Student: The target is a DUF3221 domain-containing protein from Chloroflexota.

Target sequence: MALFLLLTTACGGGYTKDDVAGVKQVRGQIVGVVGRNIAEIELLTIRDDAGQEYIFTTEGFVEFTPSHLKEHQLFGQTVLVTYVERDGRLVAVEIGD

Starting minibinder sequence: SSSDDSDDDDEAERRFKRLIRIAREIRDELLRRVKNASGNIRKAASKVEKHFDDFFRRYGKAEHDFKRMLKEAIRDVLKLAEMAQKILDALN

Here is the predicted structure of the unmutated complex.
């Protein structure tokens, strides 16, 4: 289970300094794409192979356009989303094939 | 654990080629959305298209130095996207 690796990061909660805790990854099929503008994603919804849905926002350019993600959605192509949790929201910081 | 492979140039090249594709996608989307627009909007879109042509001329034949060029290309793609978005905003 990919989520188990993130639990080990949580086990390091004794740290008080900068580390990469909280960076997670999930692969899924695209369920929905809402563009913020021609280049940026406002919302990306994916569903993993266990059926769990994840709703991501972005805080800037993630090197995938809304049009490109809609093509992936149309053809049933999965994406790998690297994300952090911030203020109860999931923020995609990287998207890959 | 992840590999410590020092193929950073290969990753930079992959990202750089992705940026070229993104610029093409943005140009094509702009042109698709303005194909039925008025003459003034089409004229503005043609000026922005020339900026895309300059971008492709500048970056489209790169064969090395991808790490250095990647930062510049990202900035330039975002400028192109901003120009395109301003035209799309003017449609409404």
């Amino acid at each position: 289970m990919a989520l188990f690796l993130l639990l080990t990061t949580a086990c390091g909660g004794g740290y008080t300094k900068d580390d990469v805790a909280g960076v997670k990854q999930v692969r899924g099929q695209i369920v929905g794409v809402v563009g913020r503008n021609i280049a940026e994603i406002e919302l990306l919804t994916i569903r993993d192979d266990a059926g769990q849905e994840y709703i991501f926002t972005t805080e800037g350019f993630v090197e995938f356009t809304p049009s490109h993600l809609k093509e992936h959605q149309l053809f049933g192509q999965t994406v790998l989303v690297t994300y952090v949790e911030r203020d109860g929201r999931l923020v995609a910081v990287e998207i890959g094939d | 654990s992840s590999s410590d492979d020092s193929d950073d140039d290969d990753e930079a090249e992959r990202r750089f080629k992705r940026l070229i594709r993104i610029a093409r996608e943005i140009r094509d989307e702009l042109l698709r959305r303005v194909k039925n627009a008025s003459g003034n909007i089409r004229k503005a879109a043609s000026k922005v298209e020339k900026h895309f042509d300059d971008f492709f001329r500048r970056y489209g034949k790169a064969e090395h130095d991808f790490k250095r060029m990647l930062k510049e290309a990202i900035r330039d793609v975002l400028k192109l996207a901003e120009m395109a978005q301003k035209i799309l905003d003017a449609l409404n």

Tutor: Every structure and every effect on binding here is computed rather than measured.

Student: The first candidate makes R21T and E25D in the binder. Both original residues lie against and hydrogen-bond to target His68, and Glu25 also bonds to target Thr65. What happens?

Tutor: The pair is predicted to strengthen binding and becomes the working design. Thr21 only grazes His68, while Asp25 keeps its hydrogen bond to His68 but sits near the target's like-charged Glu71. These contacts don't explain the gain.

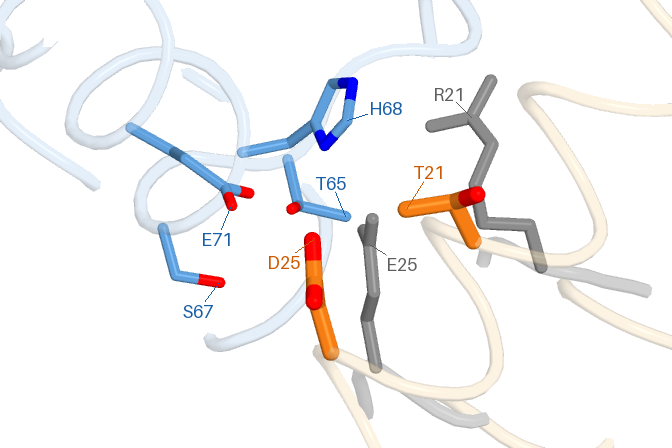
R21T and E25D near target Thr65, His68 and Glu71, with old side chains gray, new ones orange and target residues blue. Each close-up shows one of several predicted models, with close polar atoms joined by dashes; the discussion ignores those that don't recur across predictions.

Student: What about R15N with I74N? Binder Arg15 forms a salt bridge with target Glu63, and Ile74 rests against that glutamate.

Tutor: This scores far below the working design. The binder shifts, Asn15 has no lasting contact, and Asn74 just brushes target Phe61. Losing either the charge pair or the hydrophobic isoleucine could be responsible.

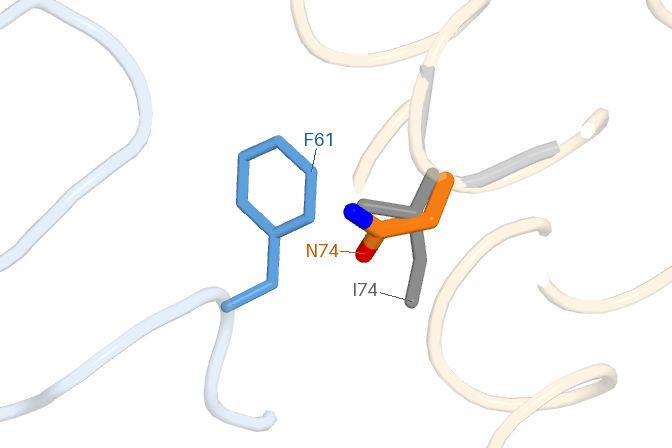
I74N beside target Phe61, with the old binder overlaid on the new pose.

Student: And L78F, where the binder's leucine lies against target Phe61?

Tutor: The calculation strongly disfavors it. The binder can no longer be placed reliably, so there are no contacts to interpret. Perhaps the larger ring fits less easily than leucine.

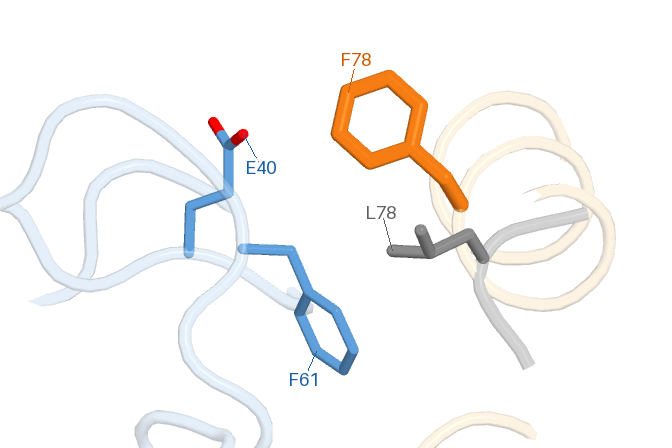
L78F near target Glu40 and Phe61.

Student: Binder Ile22 sits against target Thr65 and His68. What does I22A do?

Tutor: It is computed to be favorable and is carried forward. Ala22 only skims target Phe61, Glu63 and Thr65, but binder Leu19 now meets Glu63 and binder Val77 meets Phe61. A small side chain probably lets its neighbors settle closer to the target.

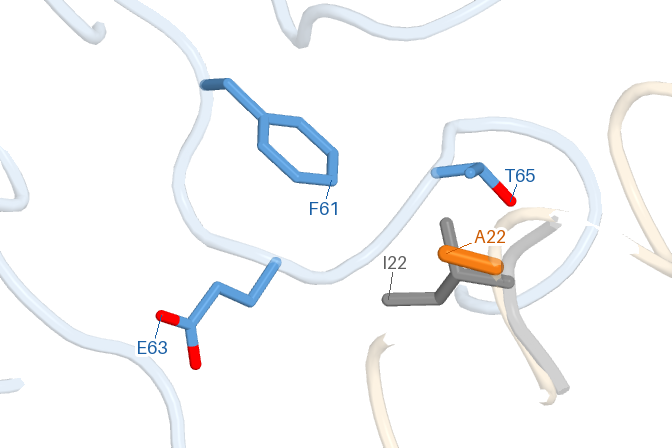
I22A among target Phe61, Glu63 and Thr65, with the old binder overlaid on the new pose.

Student: Next come R15L and I26F. Arg15 pairs with target Glu63, and Ile26 nestles among target Ile38, Ala39 and Thr65.

Tutor: Together they are predicted to weaken binding greatly. Leu15 touches Glu63 without a salt bridge, Phe26 keeps the same partners, and binder Asp25 moves its hydrogen bond from target His68 to Thr65. The lost charge or the added bulk may be the cause.

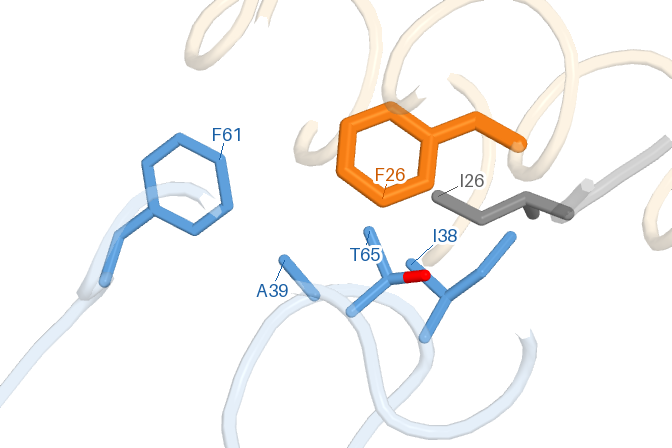
I26F among target Ile38, Ala39, Phe61 and Thr65.

Student: Binder Leu30 has only a glancing contact with target Ile38. How does L30S fare?

Tutor: It scores far lower, with no dependable binding arrangement. So slight a contact hardly explains that. Leucine may help hold the binder's helices together, a job that small, polar serine would do poorly.

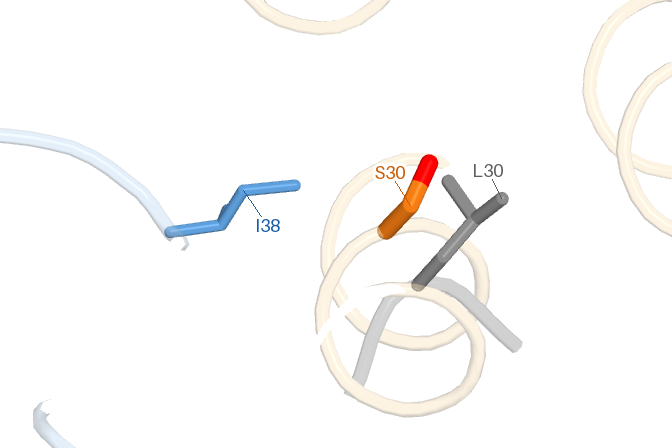
L30S beside target Ile38.

Student: What about D25P? The aspartate leans on target His68 and hydrogen-bonds to it.

Tutor: That mutation is computed to be highly unfavorable, and the binder's placement becomes uncertain. Proline cannot supply the side-chain hydrogen bond and probably distorts the first helix.

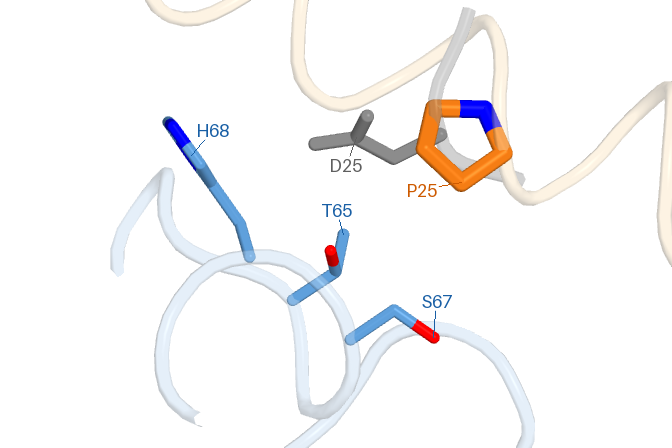
D25P near target Thr65, Ser67 and His68.

Student: Now T21E with A81T. Thr21 lightly touches target His68, as Ala81 does target Ile38 and Ala39.

Tutor: Predicted binding is much weaker. Glu21 finds no stable partner, while Thr81 presses against Ala39. Another negative charge may suit this acidic surface badly, or threonine may crowd the target's loop.

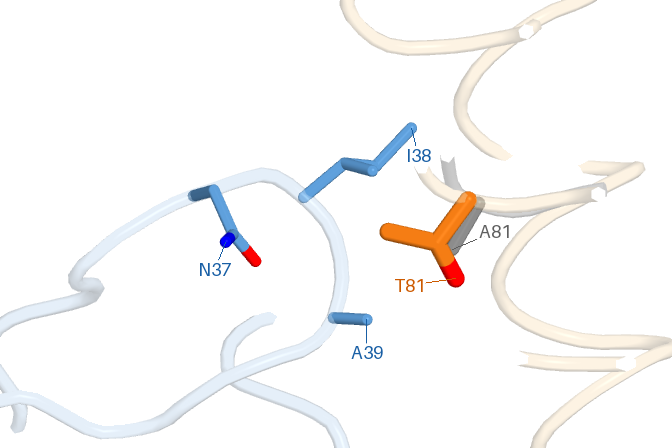
A81T near target Asn37, Ile38 and Ala39.

Student: How about R15V and A84P? Arg15 has its salt bridge to target Glu63, and Ala84 sits against target Ile38.

Tutor: The pair is heavily disfavored by the calculation. Both new residues touch the same partners, but valine cannot pair with a charge, and proline may disturb the third helix. Either could account for the drop.

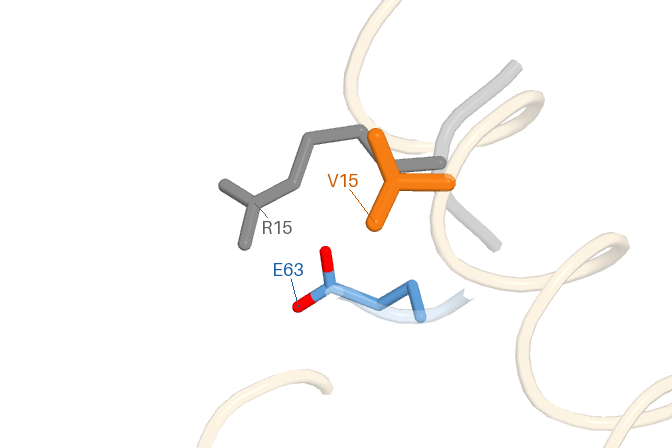
R15V beside target Glu63.

Student: Take L19K with L30M. Leu19 lies across target Phe61 and Glu63, and Leu30 grazes target Ile38.

Tutor: This candidate falls far below the working design in the calculation. Lys19 keeps both partners and adds a salt bridge to Glu63, binder Arg15 gains one to target Glu94, and Met30 still grazes Ile38. Burying a charge beside Phe61 may cost more than the bridges repay, though methionine could also contribute.

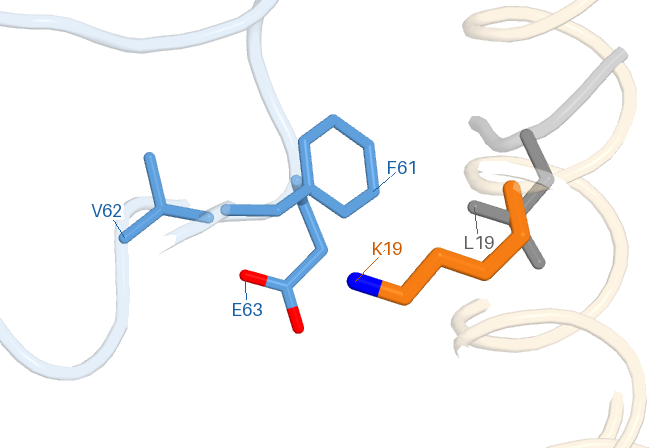
L19K near target Phe61, Val62 and Glu63.

Student: What if E29D accompanies L78F? Glu29 rests on target Ile38, and Leu78 on target Phe61.

Tutor: The combination is computed to be unfavorable. Asp29 and Phe78 retain those partners, so the contacts offer no clear reason. Both candidates with Phe78 lose ground, which suggests that leucine fits better.

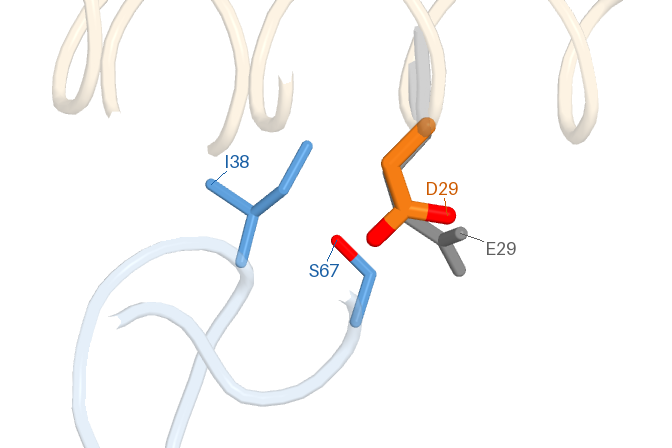
E29D near target Ile38 and Ser67, with the old binder overlaid on the new pose.

Student: Binder Ala22 skims target Phe61, Glu63 and Thr65. What comes of A22L?

Tutor: It is predicted to weaken binding sharply. Leu22 lies against Phe61, but binder Leu19 loses the Glu63 contact that arrived with alanine. This supports the idea that bulk here holds neighbors away from the target.

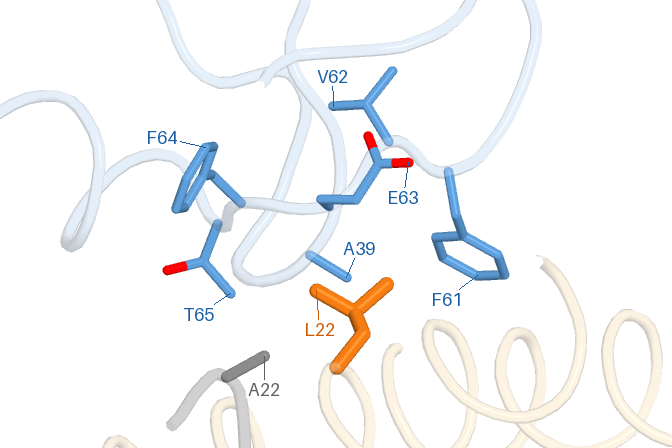
A22L among target Phe61, Glu63, Phe64 and Thr65.

Student: And D10A with I74T? Asp10 has no regular partner on the target, and Ile74 now only brushes target Glu63.

Tutor: Predicted binding is about unchanged, so the working design stays. Neither new residue makes a lasting target contact, and both positions seem peripheral in this design.

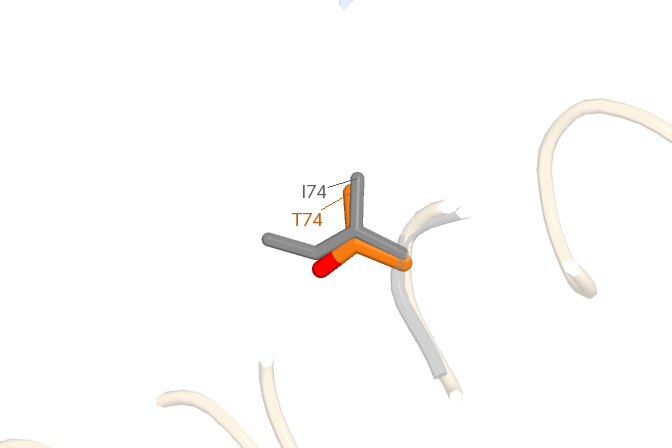
I74T with the old binder overlaid on the new pose and no target residue close enough to draw.

Student: How do L30I and L78N fare? Leu30 grazes target Ile38, and Leu78 lies against target Phe61.

Tutor: They score far below the working design. Ile30 has no consistent target contact, and Asn78 scarcely reaches Phe61. Polar asparagine is probably a poor partner for that ring, though branched isoleucine might also unsettle the binder's own packing.

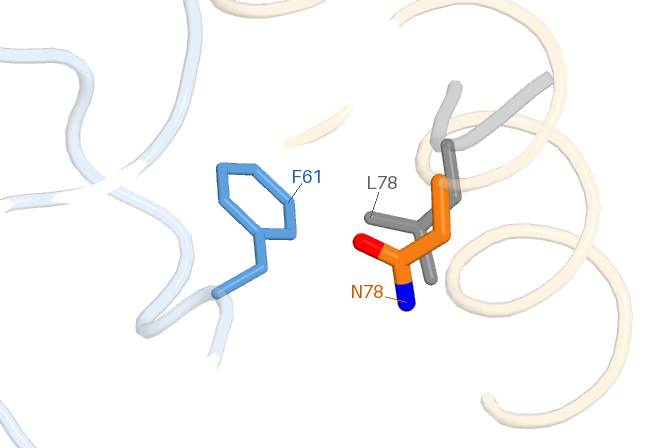
L78N beside target Phe61.

Student: Then E11Y with T21R. Glu11 sits near the target's similarly charged Glu94, and Thr21 just reaches target His68.

Tutor: The calculation favors this pair, and both mutations join the working design. Tyr11 hydrogen-bonds to Glu94. The restored Arg21 lies along target Phe64 and His68, hydrogen-bonds to His68 and forms a salt bridge with target Asp97. Relieving repulsion and adding a charge pair both plausibly help, but their shares cannot be separated.

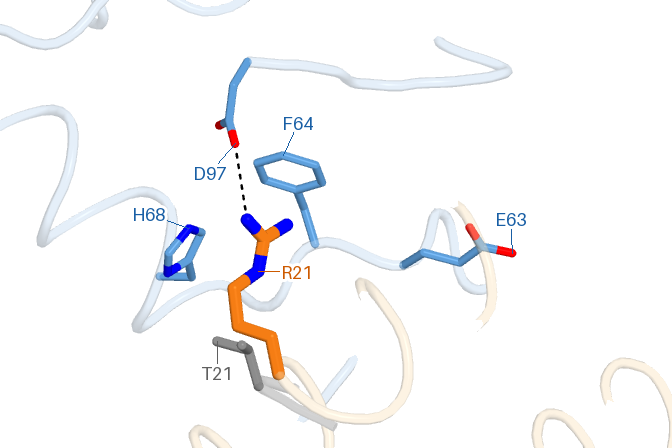
T21R near target Phe64, His68 and Asp97.

Student: What about A22H with Q85L? Ala22 lightly touches target Phe61, Glu63 and Thr65, while Gln85 rests on target Asn37 and hydrogen-bonds to the backbone of target Ile38.

Tutor: This candidate is predicted to weaken binding greatly, and no trustworthy complex emerges. Histidine may be too large for position 22, and leucine's side chain cannot make glutamine's hydrogen bond. Either could be responsible.

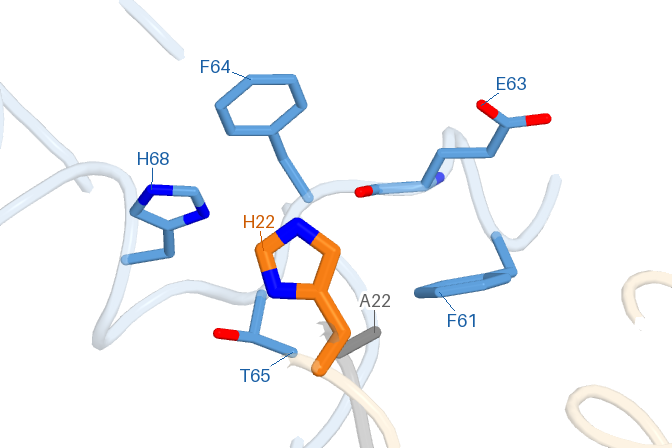
A22H among target Phe61, Glu63, Thr65 and His68.

Student: Which design comes out best overall?

Tutor: The working design with E11Y, I22A and E25D, and position 21 back to its original arginine. It scores far above the start, and its interface is predicted with confidence.

Final sequence: SSSDDSDDDDYAERRFKRLIRAARDIRDELLRRVKNASGNIRKAASKVEKHFDDFFRRYGKAEHDFKRMLKEAIRDVLKLAEMAQKILDALN

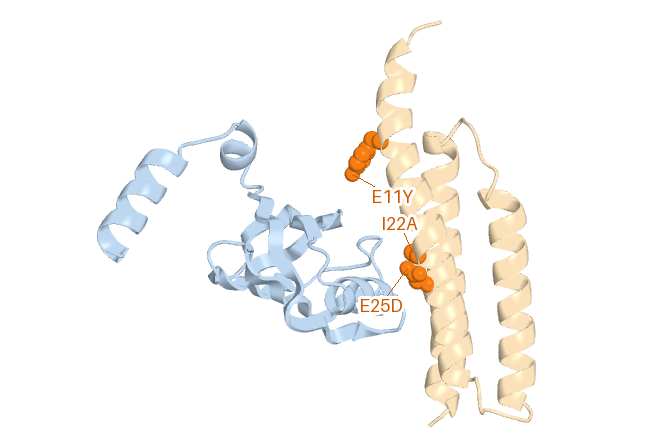
The whole final complex, with the target pale blue, the binder pale orange and side chains that differ from the start as orange spheres.

Student: So what does this target want from a binder?

Tutor: The predictions favor hydrophobic cover from the first and third helices over two target loop residues. Binder Leu19, Val77 and Leu78 meet target Phe61, while binder Ile26, Ala84 and Leu88, along with Glu29, surround target Ile38. Position 22 does best small, with alanine scoring above isoleucine and leucine.

Around these patches, the predictions favor positive charges and hydrogen-bonding groups. Binder Arg15 and Arg18 pair with target Glu63, Arg18 also with target Glu94, and binder Arg21 with target Asp97. Binder Tyr11, Asp25 and Gln85 hydrogen-bond to target Glu94, His68 and the Ile38 backbone, respectively.

The calculation disfavors bulk at binder position 22, phenylalanine at 78, serine at 30 and proline at 25. Removing Arg15, or putting polar residues at 19 or 78, also looks worth avoiding, although that evidence comes only from paired mutations.